Minibinder edits against a Clostridia polymerase beta nucleotidyltransferase domain-containing protein

A phenylalanine on a target helix lay among hydrophobic side chains from the first two helices of the starting design, an 84-residue minibinder. The target was a polymerase beta nucleotidyltransferase domain-containing protein from Clostridia, possibly a single domain of it, and the site also included a group of aspartates and an arginine-bearing stretch.

Target sequence: MVNKLRELGAQKIILFGSYARGRADVFTDLDIIVILETGLPFVERTGYVYRELAPRVPSDILVYTPEEWQRMQDRPFIRQALAEGKILYEKSTR

Starting binder: SMSISDIVLKIIKIFIKHNISPEDMRDFLKLILDMTDEKLIDRIVDLIEEVKKDKGPRDWEKHKAAQEAKEILERYLREAERRQ

Here is the predicted structure of the unmutated complex.
Amino acid sequence: MVNKLRELGAQKIILFGSYARGRADVFTDLDIIVILETGLPFVERTGYVYRELAPRVPSDILVYTPEEWQRMQDRPFIRQALAEGKILYEKSTR
Amino acid sequence: SMSISDIVLKIIKIFIKHNISPEDMRDFLKLILDMTDEKLIDRIVDLIEEVKKDKGPRDWEKHKAAQEAKEILERYLREAERRQ
């Protein structure tokens, strides 16, 4: 999953929710935030990511652009997701 | 391939599952989905809050309010797709 999202150009991948809290079971959906540079609107980029990723487990994936991410980082939902979650990948700024 | 209906269900599921606040839901609808109709935005938020008041029923998808929110979002997103 992470390697494929990196191949698609993901700049950051965040695991949150039940999996990040260690409360996942076989029926738990994976909760993922992906930051991806794209001009596509939300519906199209979400469909693109799901099609290319073809997740083997039930997954809830939110795809933000870098610009959207900058605007949303201080919102309570995102702050909570970052506080309880795990950054699985972050592109180097070097 | 995911349909618009599948994507809408995931959005609503995330709002309910993570107890997303009314303000955060409005932000997502406006800034991420580019919705501009404040009446539709208000209605969707109110409907999702109604589902939450039932302490997030286990079958939230079958809740009357969730079905109405889904229909509103689907119609908006299908119309937005038509402009592409």

All structures and outcomes here were computed, and only experiments could confirm the predicted effects on binding. Each mutant was made from and compared with the incumbent, the best design up to that point.

1. Lysine 17 to tyrosine, aspartate 24 to valine and glutamine 84 to asparagine together ranked far worse than the start. Binder Lys17 had formed salt bridges with target Asp31 and Asp60, while binder Asp24 had rested on target Pro76 and Phe77 and hydrogen-bonded to the latter's backbone. Binder Gln84 had hardly engaged. The mutant could not be placed reliably on the target, so lost polar contacts were only a plausible cause.

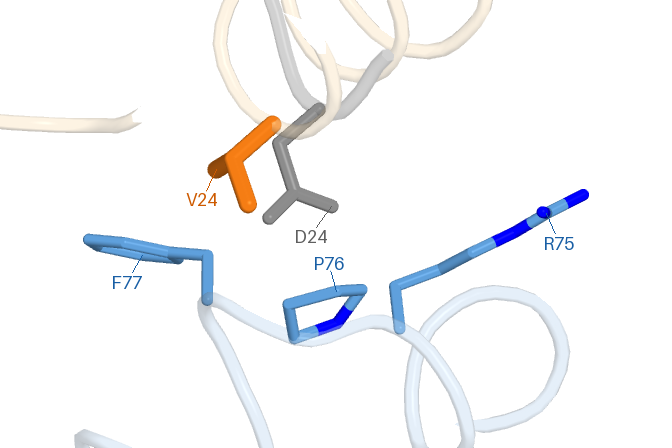
Aspartate 24 to valine, with the old side chain in gray, the new one in orange and target Arg75, Pro76 and Phe77 in blue. In every panel, a dashed line is a polar contact in that particular model; the text goes by what most predictions agree on, which may be fewer bonds.

2. Isoleucine 7 to valine left the ranking about the same and was not kept. Both side chains sat against target Phe42, Val43 and Thr46, suggesting that this helix 1 position could spare a carbon.

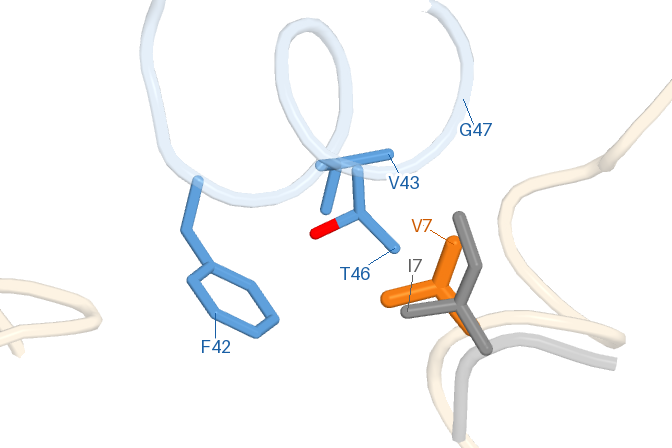
Isoleucine 7 to valine beside target Phe42, Val43, Thr46 and Gly47.

3. Leucine 31 to glutamate ranked better and became the incumbent. The leucine, on helix 2, had only grazed target Glu68, Arg71, Met72 and Arg75. Glutamate formed a salt bridge and a backbone hydrogen bond with Arg71 and lay against Met72, while binder Lys17 gained a hydrogen bond to the backbone of target Asp29. A longer side chain with a polar end probably suited this charged patch.

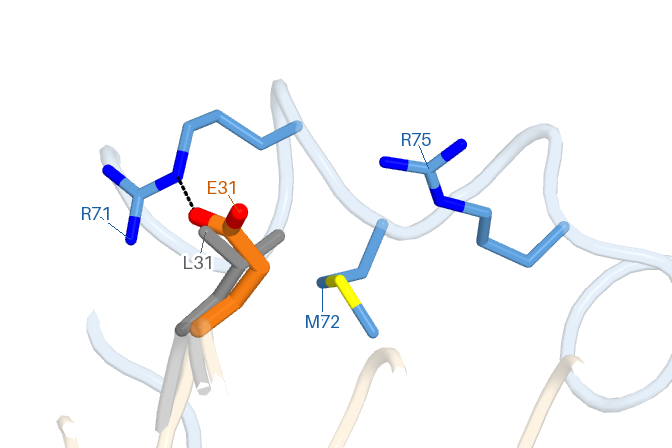
Leucine 31 to glutamate beside target Arg71, Met72 and Arg75.

4. With aspartate 27 to alanine, the design ranked better, and the edit was carried forward. This helix 2 position exchanged a salt bridge to target Arg75 for packing against that arginine and target Met72. Arg75 instead formed a salt bridge with binder Asp24, which lost touch with target Pro76, and a hydrogen bond with the backbone of binder Glu23. The small alanine may have let the arginine settle closer to the helix.

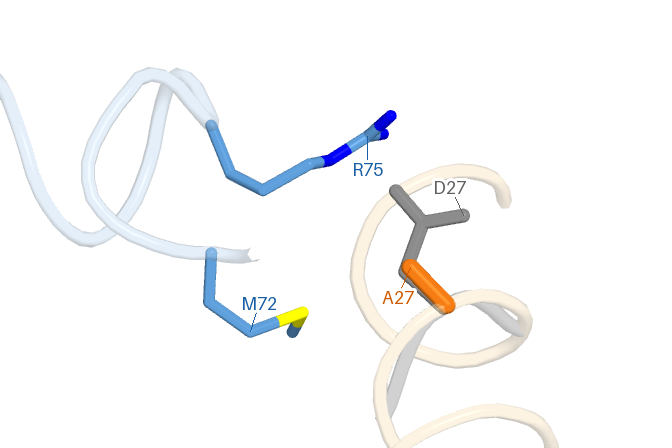
Aspartate 27 to alanine beside target Met72 and Arg75.

5. Isoleucine 7 to valine, lysine 10 to leucine and isoleucine 20 to methionine ranked better as a set, and all were kept. On helix 1, Lys10 had contacted target Tyr50, hydrogen-bonded to the backbone of target Ser59 and formed a salt bridge with target Asp60. Leucine simply packed against Tyr50 and Asp60. Binder Val7 retained its partners, and Met20, in a binder loop, still met target Phe77. Elsewhere, binder Asp24 regained target Pro76 and binder Ile14 lost target Asp60. Since valine alone had been neutral, the gain probably involved position 10, position 20 or both.

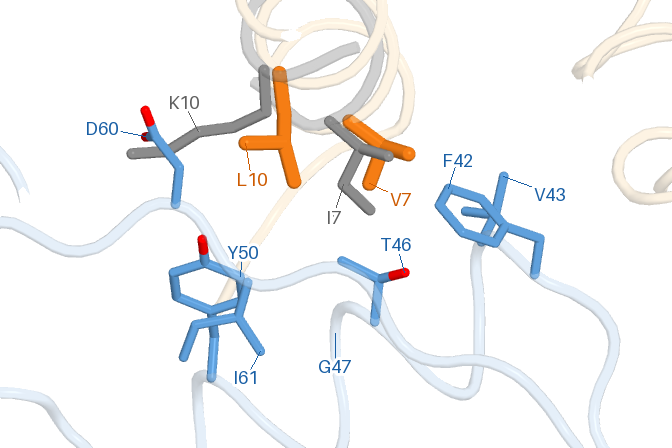
Isoleucine 7 to valine and lysine 10 to leucine beside target Phe42, Val43, Thr46, Tyr50 and Asp60.

6. Isoleucine 11 to valine, isoleucine 48 to valine and glutamine 84 to arginine ranked about level with the incumbent, which stayed. Binder Val11 still touched target Phe42, and position 48, on helix 3, had no stable target contact in either form. The terminal arginine reached target Pro41 and formed a salt bridge with target Glu44, without net benefit to the mutant.

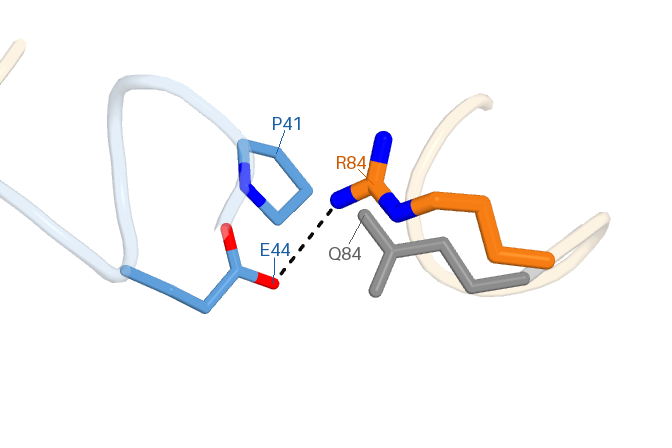
Glutamine 84 to arginine beside target Pro41 and Glu44.

7. Isoleucine 11 to leucine made little difference to the ranking and was dropped. This helix 1 residue lost its contact with target Phe42, but binder Ile14 picked up target Asp60 and binder Phe28 picked up target Tyr64, which may have compensated.

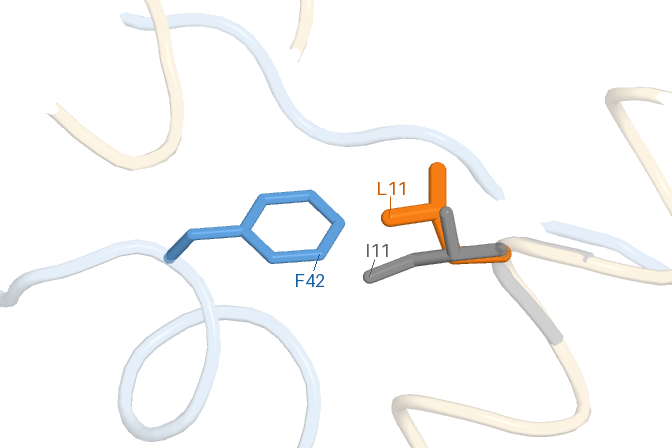
Isoleucine 11 to leucine beside target Phe42.

8. Leucine 10 to aspartate, lysine 17 to tyrosine and alanine 27 to valine gave a mutant that ranked far worse. Binder Asp10 hydrogen-bonded to target Tyr50 but brought a negative charge close to target Asp60, where leucine had packed. Tyrosine offered no stable contact in place of the lysine's salt bridges to target Asp31 and Asp60. Valine kept the alanine's partners, although binder Glu31 lost its hydrogen bond to target Arg71 and its contact with target Met72. A poorer charge match with the aspartates was a likely cause, but no edit was isolated.

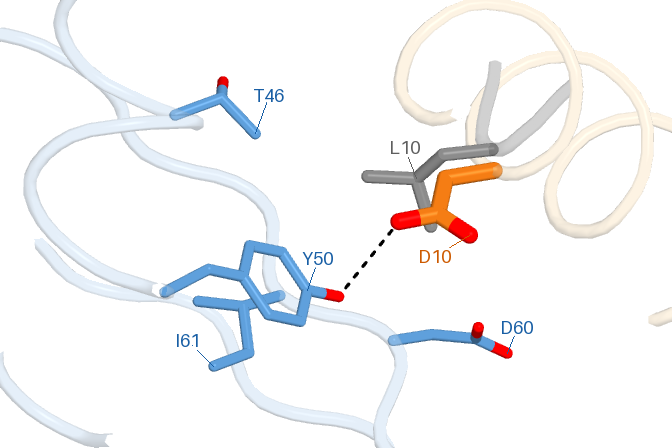
Leucine 10 to aspartate beside target Thr46, Tyr50, Asp60 and Ile61.

9. Glutamate 31 to tryptophan ranked about the same, so glutamate remained. Tryptophan lay against target Arg71 and Met72 without the salt bridge or backbone hydrogen bond, and binder Phe28 gained target Tyr64. The charge pair was apparently replaceable.

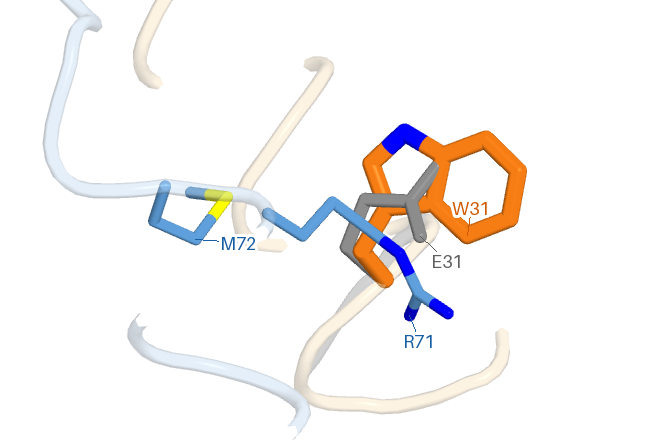
Glutamate 31 to tryptophan beside target Arg71 and Met72.

10. After isoleucine 11 to leucine, aspartate 24 to glutamine and phenylalanine 28 to tyrosine, the design ranked far worse. On helix 2, Gln24 stayed against target Pro76 and Phe77 but lacked the salt bridge to target Arg75 and the hydrogen bond to the Phe77 backbone. Binder Tyr28 kept target Phe42 while trading target Leu62 for Tyr64, and binder Ala27 and Ile32 lost target Met72. Binder Leu11 again missed Phe42, but that edit had been neutral alone, which pointed to one or both helix 2 edits.

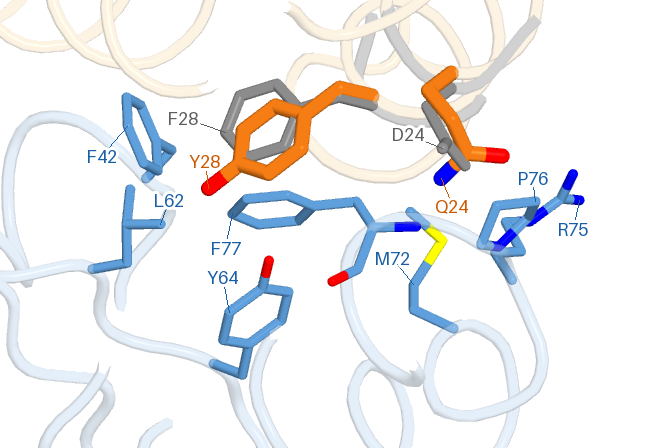
Aspartate 24 to glutamine and phenylalanine 28 to tyrosine beside target Phe42, Leu62, Tyr64, Arg75, Pro76 and Phe77.

11. Isoleucine 4 to methionine roughly tied with the incumbent and was not adopted. From early in helix 1, methionine reached target Val43, which isoleucine had only brushed. The added contact may have been too peripheral to matter.

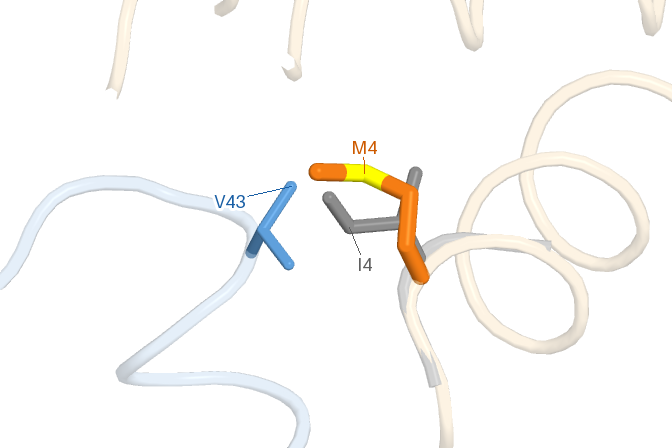
Isoleucine 4 to methionine beside target Val43.

12. Glutamate 23 to glutamine left the ranking essentially unchanged, and the incumbent stood. The hydrogen bond to target Arg75 came from the binder's helix 2 backbone and survived, which probably explained why the side-chain charge was dispensable.

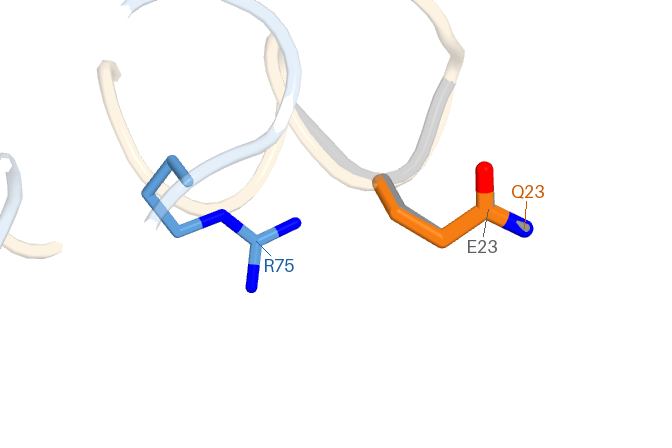
Glutamate 23 to glutamine beside target Arg75.

13. Methionine 2 to arginine, phenylalanine 28 to isoleucine and glutamine 84 to leucine ranked worse in combination. Arginine lost the methionine's packing against target Thr46 and Tyr50. Binder Ile28 only skimmed target Tyr64 and Met72, whereas the aromatic ring had reached target Phe42 and Leu62. The terminal leucine made no lasting contact, and binder Glu31 lost its hydrogen bond to target Arg71. Reduced hydrophobic packing was a likely reason, though it could not be assigned to one edit.

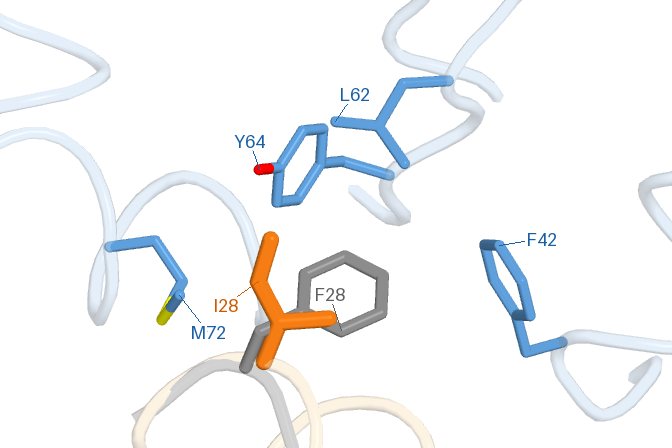
Phenylalanine 28 to isoleucine beside target Phe42, Leu62, Tyr64 and Met72.

14. Glutamate 31 to glutamine ranked on a par with the incumbent and was set aside. Glutamine gave up the bonds to target Arg71 but stayed against target Met72. Glutamate, tryptophan and glutamine all made that contact, whereas leucine had barely done so, suggesting that reaching Met72 mattered more than charge.

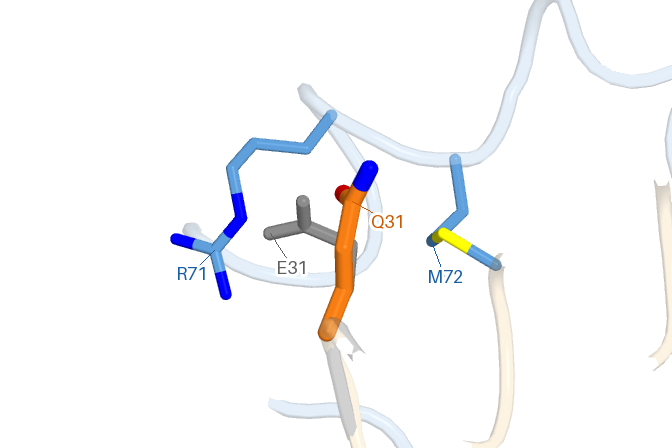
Glutamate 31 to glutamine beside target Arg71 and Met72.

15. With isoleucine 14 to threonine, the ranking held about steady, and isoleucine was retained. The smaller, more polar helix 1 residue still touched target Leu62. Binder Leu10 lost target Tyr50 and binder Phe28 lost Leu62, and the contacts did not explain why those losses were tolerated.

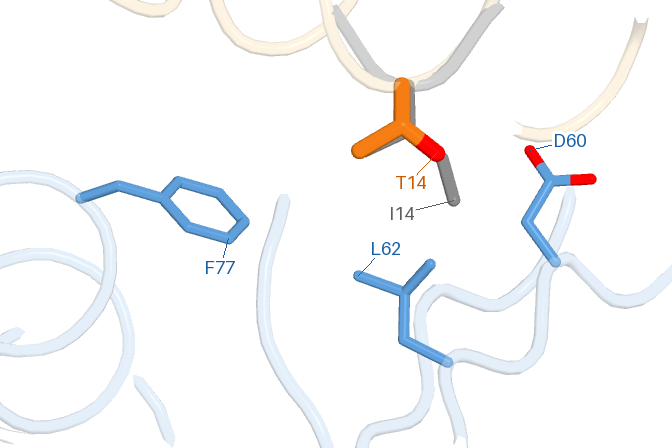
Isoleucine 14 to threonine beside target Asp60, Leu62 and Phe77.

16. Lysine 13 to methionine, lysine 17 to proline and leucine 77 to proline ranked far worse. The salt bridges from binder Lys13 to target Asp29 and Asp60 disappeared, as did those from binder Lys17 to target Asp31 and Asp60. Binder position 77 also lost target Val43. Proline lacks the backbone amide hydrogen that a helix relies on, so distortion of helices 1 and 4 may have compounded the loss of charge.

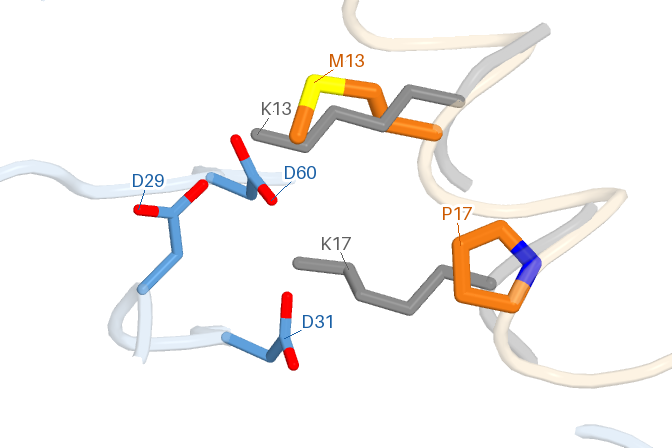
Lysine 13 to methionine and lysine 17 to proline beside target Asp29, Asp31 and Asp60.

The best design overall was mutant 5, which ranked far better than the start and had a confidently predicted interface. It carried isoleucine 7 to valine, lysine 10 to leucine, isoleucine 20 to methionine, aspartate 27 to alanine and leucine 31 to glutamate.

Final binder: SMSISDVVLLIIKIFIKHNMSPEDMRAFLKEILDMTDEKLIDRIVDLIEEVKKDKGPRDWEKHKAAQEAKEILERYLREAERRQ

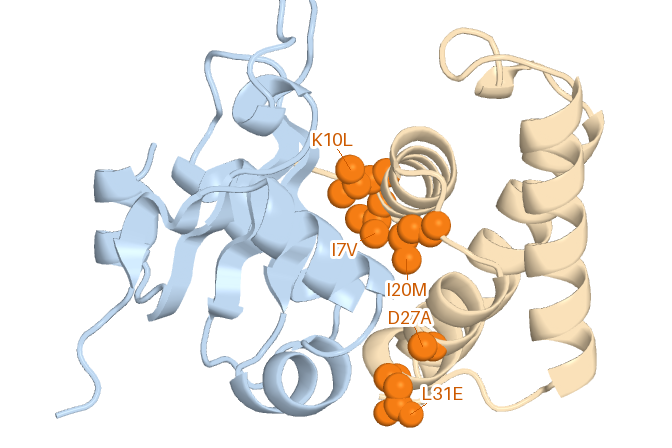
The final complex, with the target in pale blue, the binder in pale orange and side chains that differed from the start as orange spheres.

The predictions favored a hydrophobic center around target Phe42, supplied by binder Val7, Ile11, Phe28, Ile32 and Leu33, with binder Leu10 against target Tyr50 and binder Met20 against target Phe77. Binder positions 7, 11 and 14 tolerated modest changes, whereas both mutants that replaced Phe28, along with other residues, ranked worse. Binder His18, Ile32 and Leu33 contacted the target but were never varied.

Opposite target Asp29, Asp31 and Asp60, the favored designs kept positive lysines at binder positions 13 and 17. Along the target stretch from Arg71 to Phe77, they offered an aspartate at 24, a small alanine at 27 and a side chain at 31 able to reach target Met72. The changes to avoid, all seen only in combined edits, were removing those lysines or Asp24, placing an acid at position 10, replacing Phe28 and putting proline into the helices.